# Editing a minibinder against a bacterial HPt domain-containing protein

The target was a bacterial HPt domain-containing protein.

Target sequence: MSDTLSVLDQNLAIQVVSGNKKLADDLLVMLIKELPEYTQDIQEELQNNNREELRKIIHKLHGGLRYVGAPALMDIVSRTDIELFELSDEQLKLNITRIYQEIDRLIKEEKYSKTQS

Starting binder sequence: SEEERSLRRLLDQVRSGYERGQDSHLRRQKAILRARRDDVRRLARRDPEFREILEFVDEILAR

A model of the two together, with the target as the first chain:
């Protein structure tokens, strides 16, 4: 993954919600609370080799990311959503591993930002 | 103004997502619309397009 993409981009977060910082913060918190369930659902469908259900989960996560400033997670999720049925099994597992990594990074970054404000 | 255009783009994005995604992101969409309703209502006093948008906002918030 490119080192030029940030985990959390607060300016982008505010921009996507038309300048409303409080709304941007609230939407990030809402997404963060959903991420553990996304991780669990993704792992389950990957283990079951169910690409149709996996696509639905990834596509839903992609939609939720449109309202927050998480460019690193958005990049890998959007690519995976678009390419889901074209990826080899090995490439899909690599993409999913990256999604887990970026989810973890985002959760940690948001938690850190709350303790430093 | 740029602020009005930015708000219009956000609301169009929410409407498009609602129409395509059914209820998959309804809680998120409601949070956005709730936070922006006062701005929309203020603009609707002078702008028929925002009056139409306010009707959409209130429709979704009632769900």

All structures and outcomes here are computed predictions that have not been tested experimentally.

## Round 1: R36F

R36F, in the binder's second helix, was predicted to be advantageous. The arginine had hydrogen-bonded to target S18 and the backbone of V17 and S18, whereas phenylalanine packed against S18, N20 and L23. Binder L10 also shifted from target S18 to Y67. Covering this partly nonpolar patch with a ring may have been worth more than the hydrogen bonds of a flexible arginine. This design became the template, the best so far and the basis for further edits.

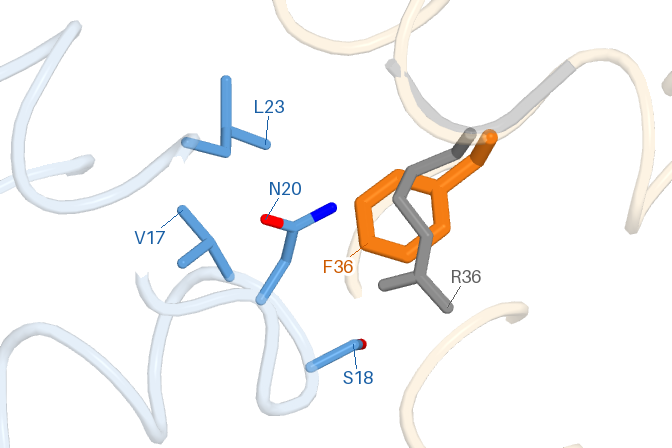
R36F beside target V17, S18, N20 and L23, with the old side chain in gray, the new one in orange and target residues in blue. Each close-up shows one of several predicted models, with close polar atoms joined by dashes; the text counts only contacts that most of the models share.

## Round 2: R27S

In the second helix, R27S was predicted to be tolerated, with no real gain or loss. Arginine had lain against target M30 and formed a salt bridge with E34, while serine only grazed M30. Those contacts apparently added little, as is common for charge pairs exposed to water. The template kept R27.

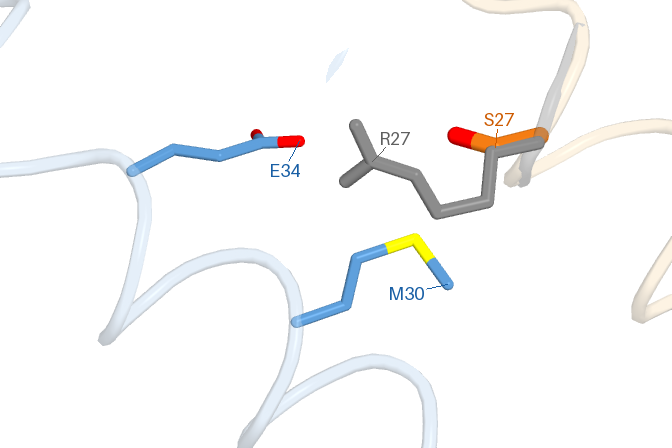
R27S with target M30 and E34.

## Round 3: F36L

The prediction for F36L was that it would be damaging. Leucine kept no lasting contact with the target, where phenylalanine had touched S18, N20 and L23. Hydrophobicity alone therefore seemed insufficient: the position probably needed the reach and broad face of the ring. F36 stayed.

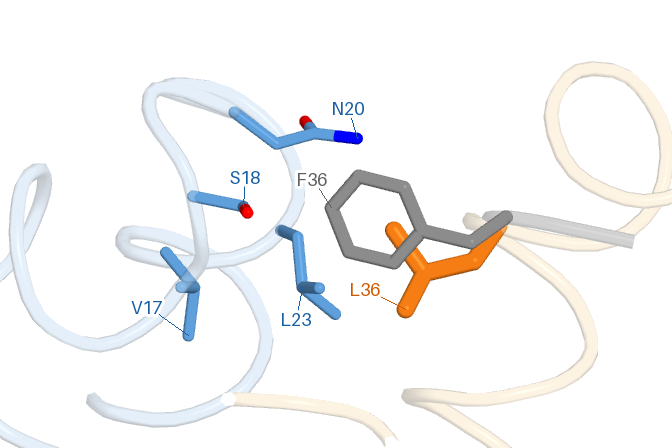
F36L with target V17, S18, N20 and L23.

## Round 4: A35L

A35L, in the second helix, was predicted to be severely damaging. Alanine had sat against target L23, but with leucine the binder could not be placed reliably, so there were no new contacts to interpret. A plausible explanation is that the gap had room for a methyl group and little more. The edit was dropped.

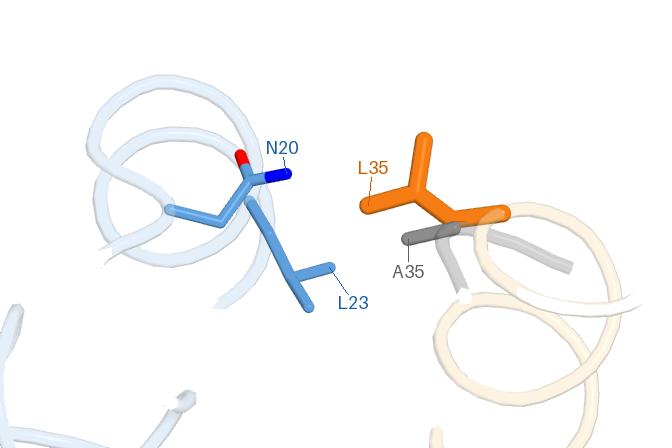
A35L with target N20 and L23.

## Round 5: V14G

V14G, in the first helix, came out as strongly damaging in the prediction. Valine had packed on target Y67, which glycine hardly reached, and binder R28 lost its hold on the same ring. Removing the side chain probably left a hole beside the tyrosine, and glycine may also have loosened the helix. The template retained V14.

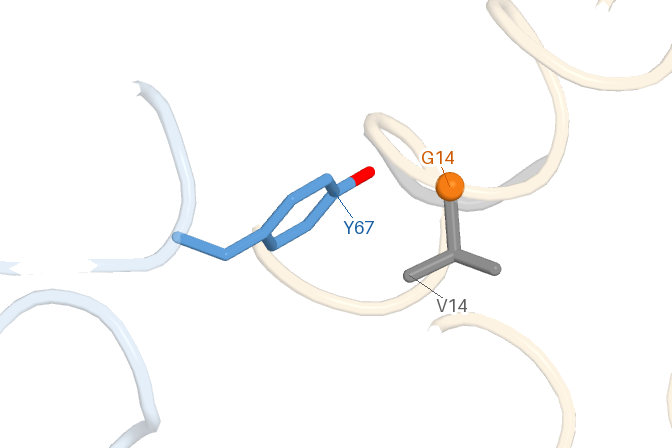
V14G with target Y67.

## Round 6: L10F

Also in the first helix, L10F was predicted to be damaging. Leucine had contacted target V17 and Y67, and phenylalanine added V16 and S18. However, binder S6 and the backbone of L7 lost their hydrogen bonds to target S18, and binder R27 left target M30. The larger ring may have gained its contacts by displacing its neighbours. It was not carried forward.

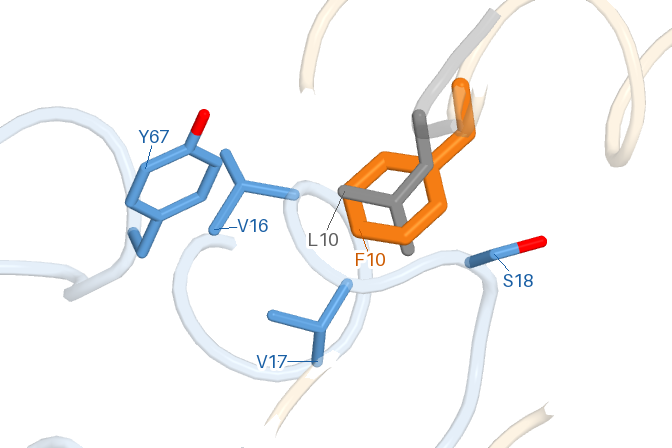
L10F with target V16, V17, S18 and Y67.

## Round 7: R27A

R27A was predicted to be tolerated, performing much like the template. Like serine, alanine gave up the salt bridge to target E34 and only brushed M30. With both a polar and a nonpolar small residue accepted, the arginine looked dispensable, but nothing was gained and it remained.

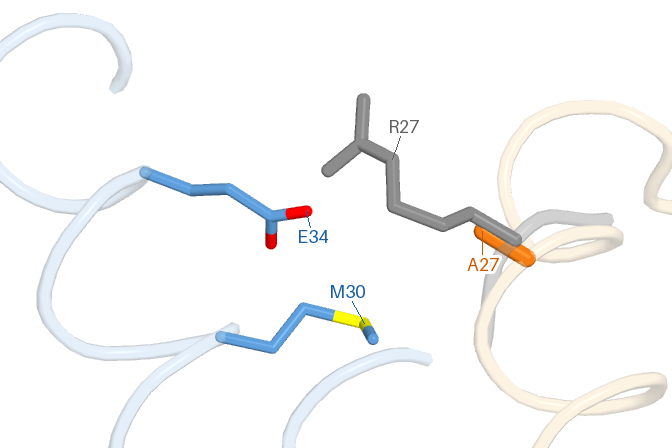
R27A with target M30 and E34.

## Round 8: L7V+L10I

Together, the first-helix edits L7V+L10I were predicted to be highly damaging. Position 7 lost its backbone hydrogen bond to target S18, and isoleucine 10 traded packing on V17 and Y67 for glancing contact with V16 and S18. Binder V14 came off target Y67 and binder F36 off target N20, although binder H25 gained a hydrogen bond to the backbone of target G64.

Both new residues branch at the beta carbon, which suits a helix less well than leucine and may have altered how this one sat. Neither could be blamed individually, and both were discarded.

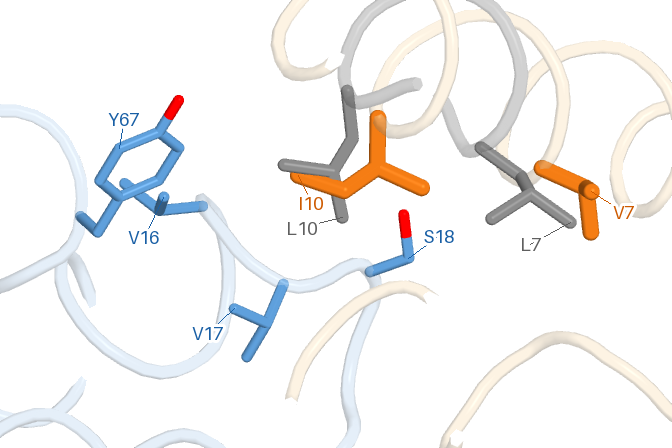
L7V+L10I with target V16, V17, S18 and Y67.

## Round 9: R20L+F36L

R20L+F36L was predicted to be a damaging combination. Binder R20, in the first helix, had been close to the like charge of target R66. Leucine removed that pairing but found no stable contact, and L36 again lost the packing of phenylalanine. Since F36L had been damaging alone, it could account for the result, leaving the effect of R20L unclear. The template was unchanged.

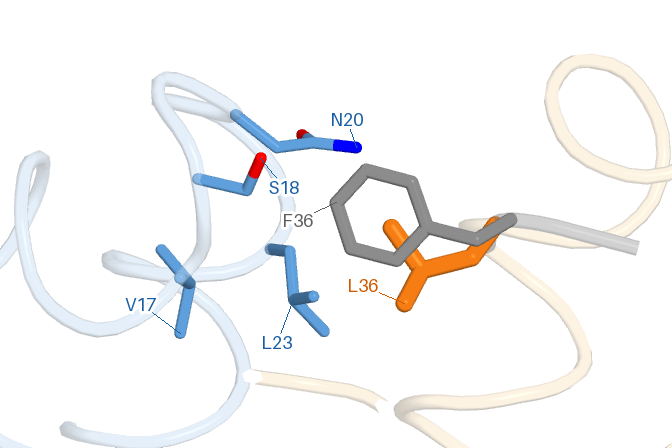
F36L with target V17, S18, N20 and L23.

## Round 10: R20E

Reversing the charge with R20E was predicted to be advantageous. Glutamate replaced the positive charge near target R66 and hydrogen-bonded to target H59. Relief of repulsion and the new bond could both have contributed, suggesting that this part of the target suited an acidic partner. E20 entered the template.

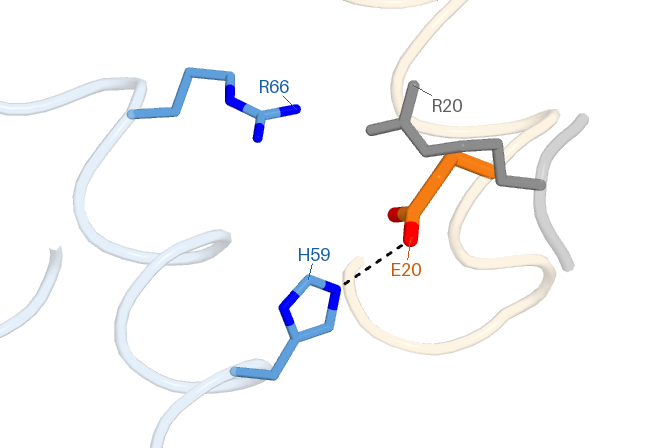
R20E with target H59 and R66.

## Round 11: E3L+R28W

The pair E3L+R28W was damaging, according to the prediction. In the first helix, E3 had only skimmed target S18, and leucine made no persistent contact. In the second, R28 had packed on target M30, G64 and Y67 and formed a salt bridge with E34. Tryptophan kept that packing, extended it to L27, L31, E34 and V68, and hydrogen-bonded to E34, while binder H25 slipped off target G63.

The broader contact did not explain the outcome. Crowding by tryptophan, the lost salt bridge or an exposed leucine might have been responsible. Neither edit was kept.

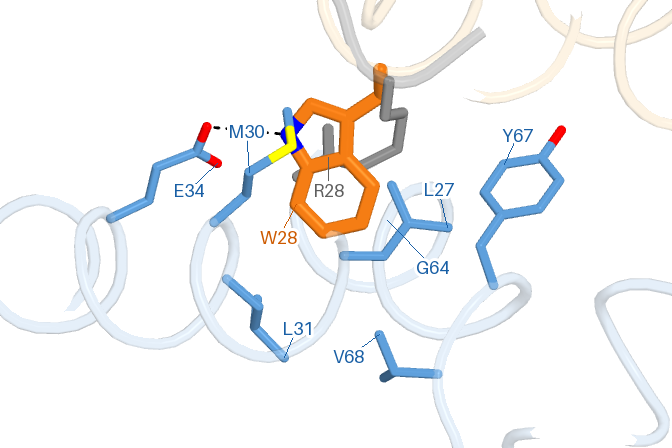
R28W with target L27, M30, L31, E34, G64, Y67 and V68.

## Round 12: S6L

S6L, early in the first helix, was predicted to be damaging. Serine had hydrogen-bonded to target S18, which leucine scarcely touched, and the bond from the binder's L7 backbone to S18 disappeared too. A small hydroxyl-bearing residue probably allowed this end of the helix to settle close to the target loop. S6 was retained.

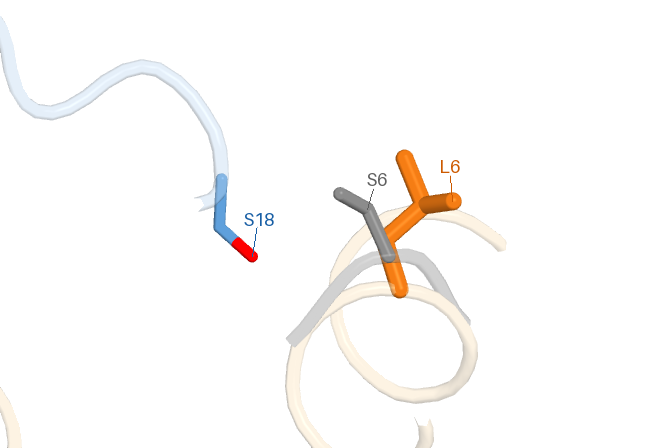
S6L with target S18.

## Round 13: R28M+Q29H

R28M+Q29H, adjacent edits in the second helix, were predicted to be advantageous. Methionine gave up arginine's salt bridge to target E34 and contact with G64, and packed on L27, M30 and Y67. Histidine both packed on and hydrogen-bonded to target Y67, which glutamine had hardly met. Elsewhere, binder E20 gained a salt bridge to target R66, binder H25 packed on target G64 and bonded to its backbone, and binder F36 left target N20.

A flexible nonpolar chain plausibly suited the hydrophobic patch, and histidine the tyrosine, but their contributions could not be separated. Both joined the template.

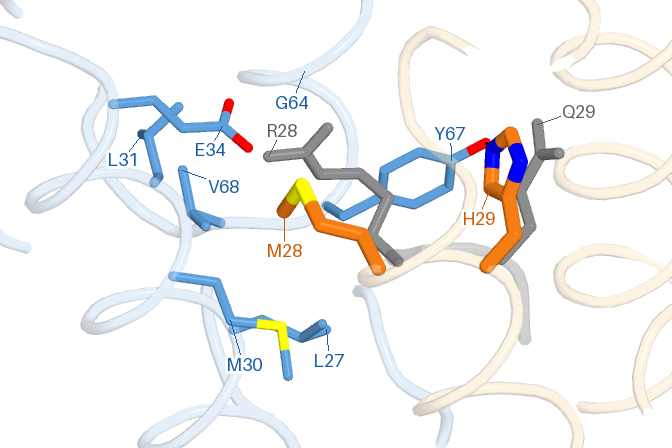
R28M+Q29H with target L27, M30, L31, E34, G64, Y67 and V68.

## Round 14: H25N

In the loop between the binder's helices, H25N was predicted to be tolerated, leaving the design about level. Histidine had packed on target K60, G63 and G64 and hydrogen-bonded to the backbone of K60 and G64. Asparagine kept only the bond to K60. Binder L10 picked up packing on target Y67, and binder M28 gained target G64 while losing M30. Either these shifts compensated or the ring's extra contacts mattered little. H25 stayed in the template.

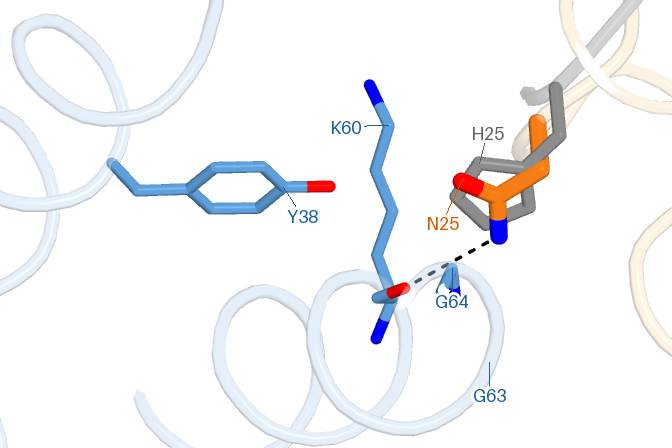
H25N with target Y38, K60, G63 and G64.

## Round 15: Q13L+G17Q+S24D

The prediction for Q13L+G17Q+S24D was advantageous. In the first helix, leucine 13 maintained glutamine's packing on target Y67 and added R66. Glutamine 17, replacing a glycine that had made little contact, packed on target G63 and Y67 and hydrogen-bonded to the G63 backbone. In the loop, aspartate 24 kept serine's packing on target K60 and added a salt bridge. Binder L10 gained packing on target Y67, while binder E20 lost its salt bridge to target R66.

Fuller coverage of the tyrosine, a steadier helix without glycine and a complementary charge were all possible reasons, though no edit was tested alone. All three were carried into the template.

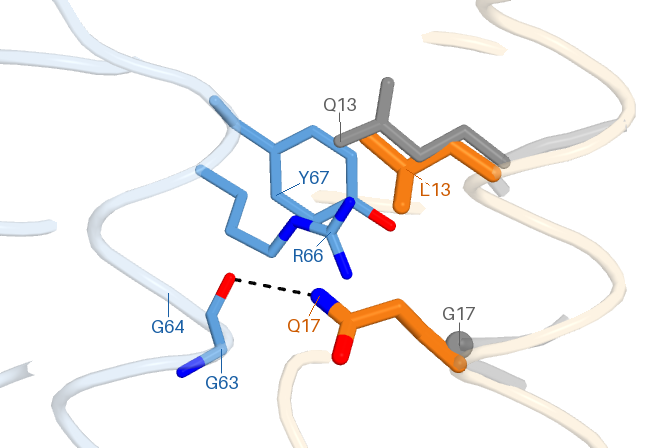
Q13L and G17Q with target G63, G64, R66 and Y67.

## Round 16: L10N

Making position 10 polar with L10N was predicted to be damaging. Asparagine exchanged leucine's packing on target V17 and Y67 for hydrogen bonds to S18 and the V16 backbone. Binder S6 gained a backbone hydrogen bond to target S18, but binder Q17 stopped packing on target G63. The polar contacts apparently could not replace the buried nonpolar surface, and L10 stayed.

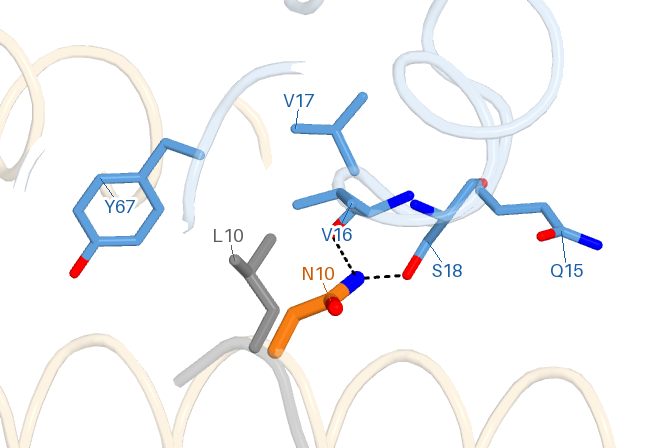
L10N with target Q15, V16, V17, S18 and Y67.

## Round 17: L10F

On this newer template, L10F was again predicted to be damaging. Phenylalanine added target V16 to leucine's contacts with V17 and Y67. Meanwhile binder L13 lost target R66, binder Q17 moved its packing from target G63 to R66, and binder D24 lost its salt bridge to target K60. The losses differed from those in round 6, but again suggested that the ring disturbed the wider fit. Leucine was kept.

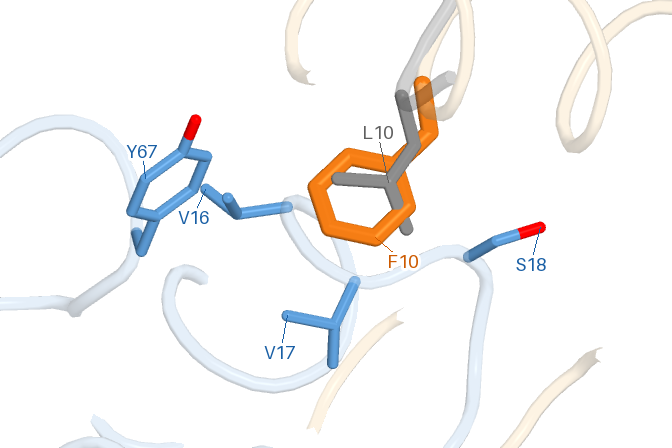
L10F with target V16, V17, S18 and Y67.

## What the predictions favor against this target

The best design was the template from round 15, carrying Q13L+G17Q+R20E+S24D+R28M+Q29H+R36F. It was predicted to be far better than the start, with a confidently modelled interface.

Final binder sequence: SEEERSLRRLLDLVRSQYEEGQDDHLRMHKAILRAFRDDVRRLARRDPEFREILEFVDEILAR

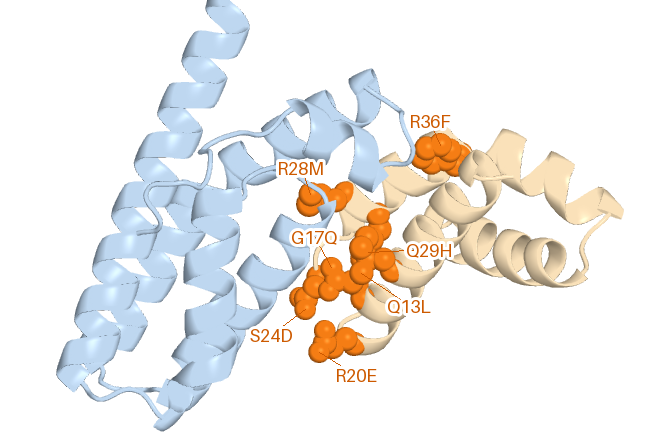
The final complex, with the target in pale blue, the binder in pale orange and side chains that differ from the start as orange spheres.

The predictions favored surrounding target Y67, here with binder L10, L13, V14, Q17, M28, H29 and I32. Position 10 did best with leucine rather than an aromatic or polar residue, and position 14 with valine rather than glycine. The neighbouring hydrophobic surface of target L23, L27 and M30 was covered by binder M28, A31, I32, A35 and F36. There the predictions favored a small residue at 35 and an aromatic ring at 36.

Around this core, they favored polar partners: a small hydrogen-bonding residue at binder position 6 for target S18, and an acid at 20 near target H59 and R66. Binder D24 complemented target K60, although, like L13, Q17, M28 and H29, it was supported only as part of a combination. Position 25 accepted histidine or asparagine, each bonding to the target backbone, and the salt bridge from position 27 appeared optional.

The features to avoid were extra bulk at binder positions 6, 10 and 35, lost packing at 14 and 36, paired beta-branched residues at 7 and 10, and positive charge facing target R66. Added contacts alone were a poor guide, especially when they came at the expense of contacts elsewhere.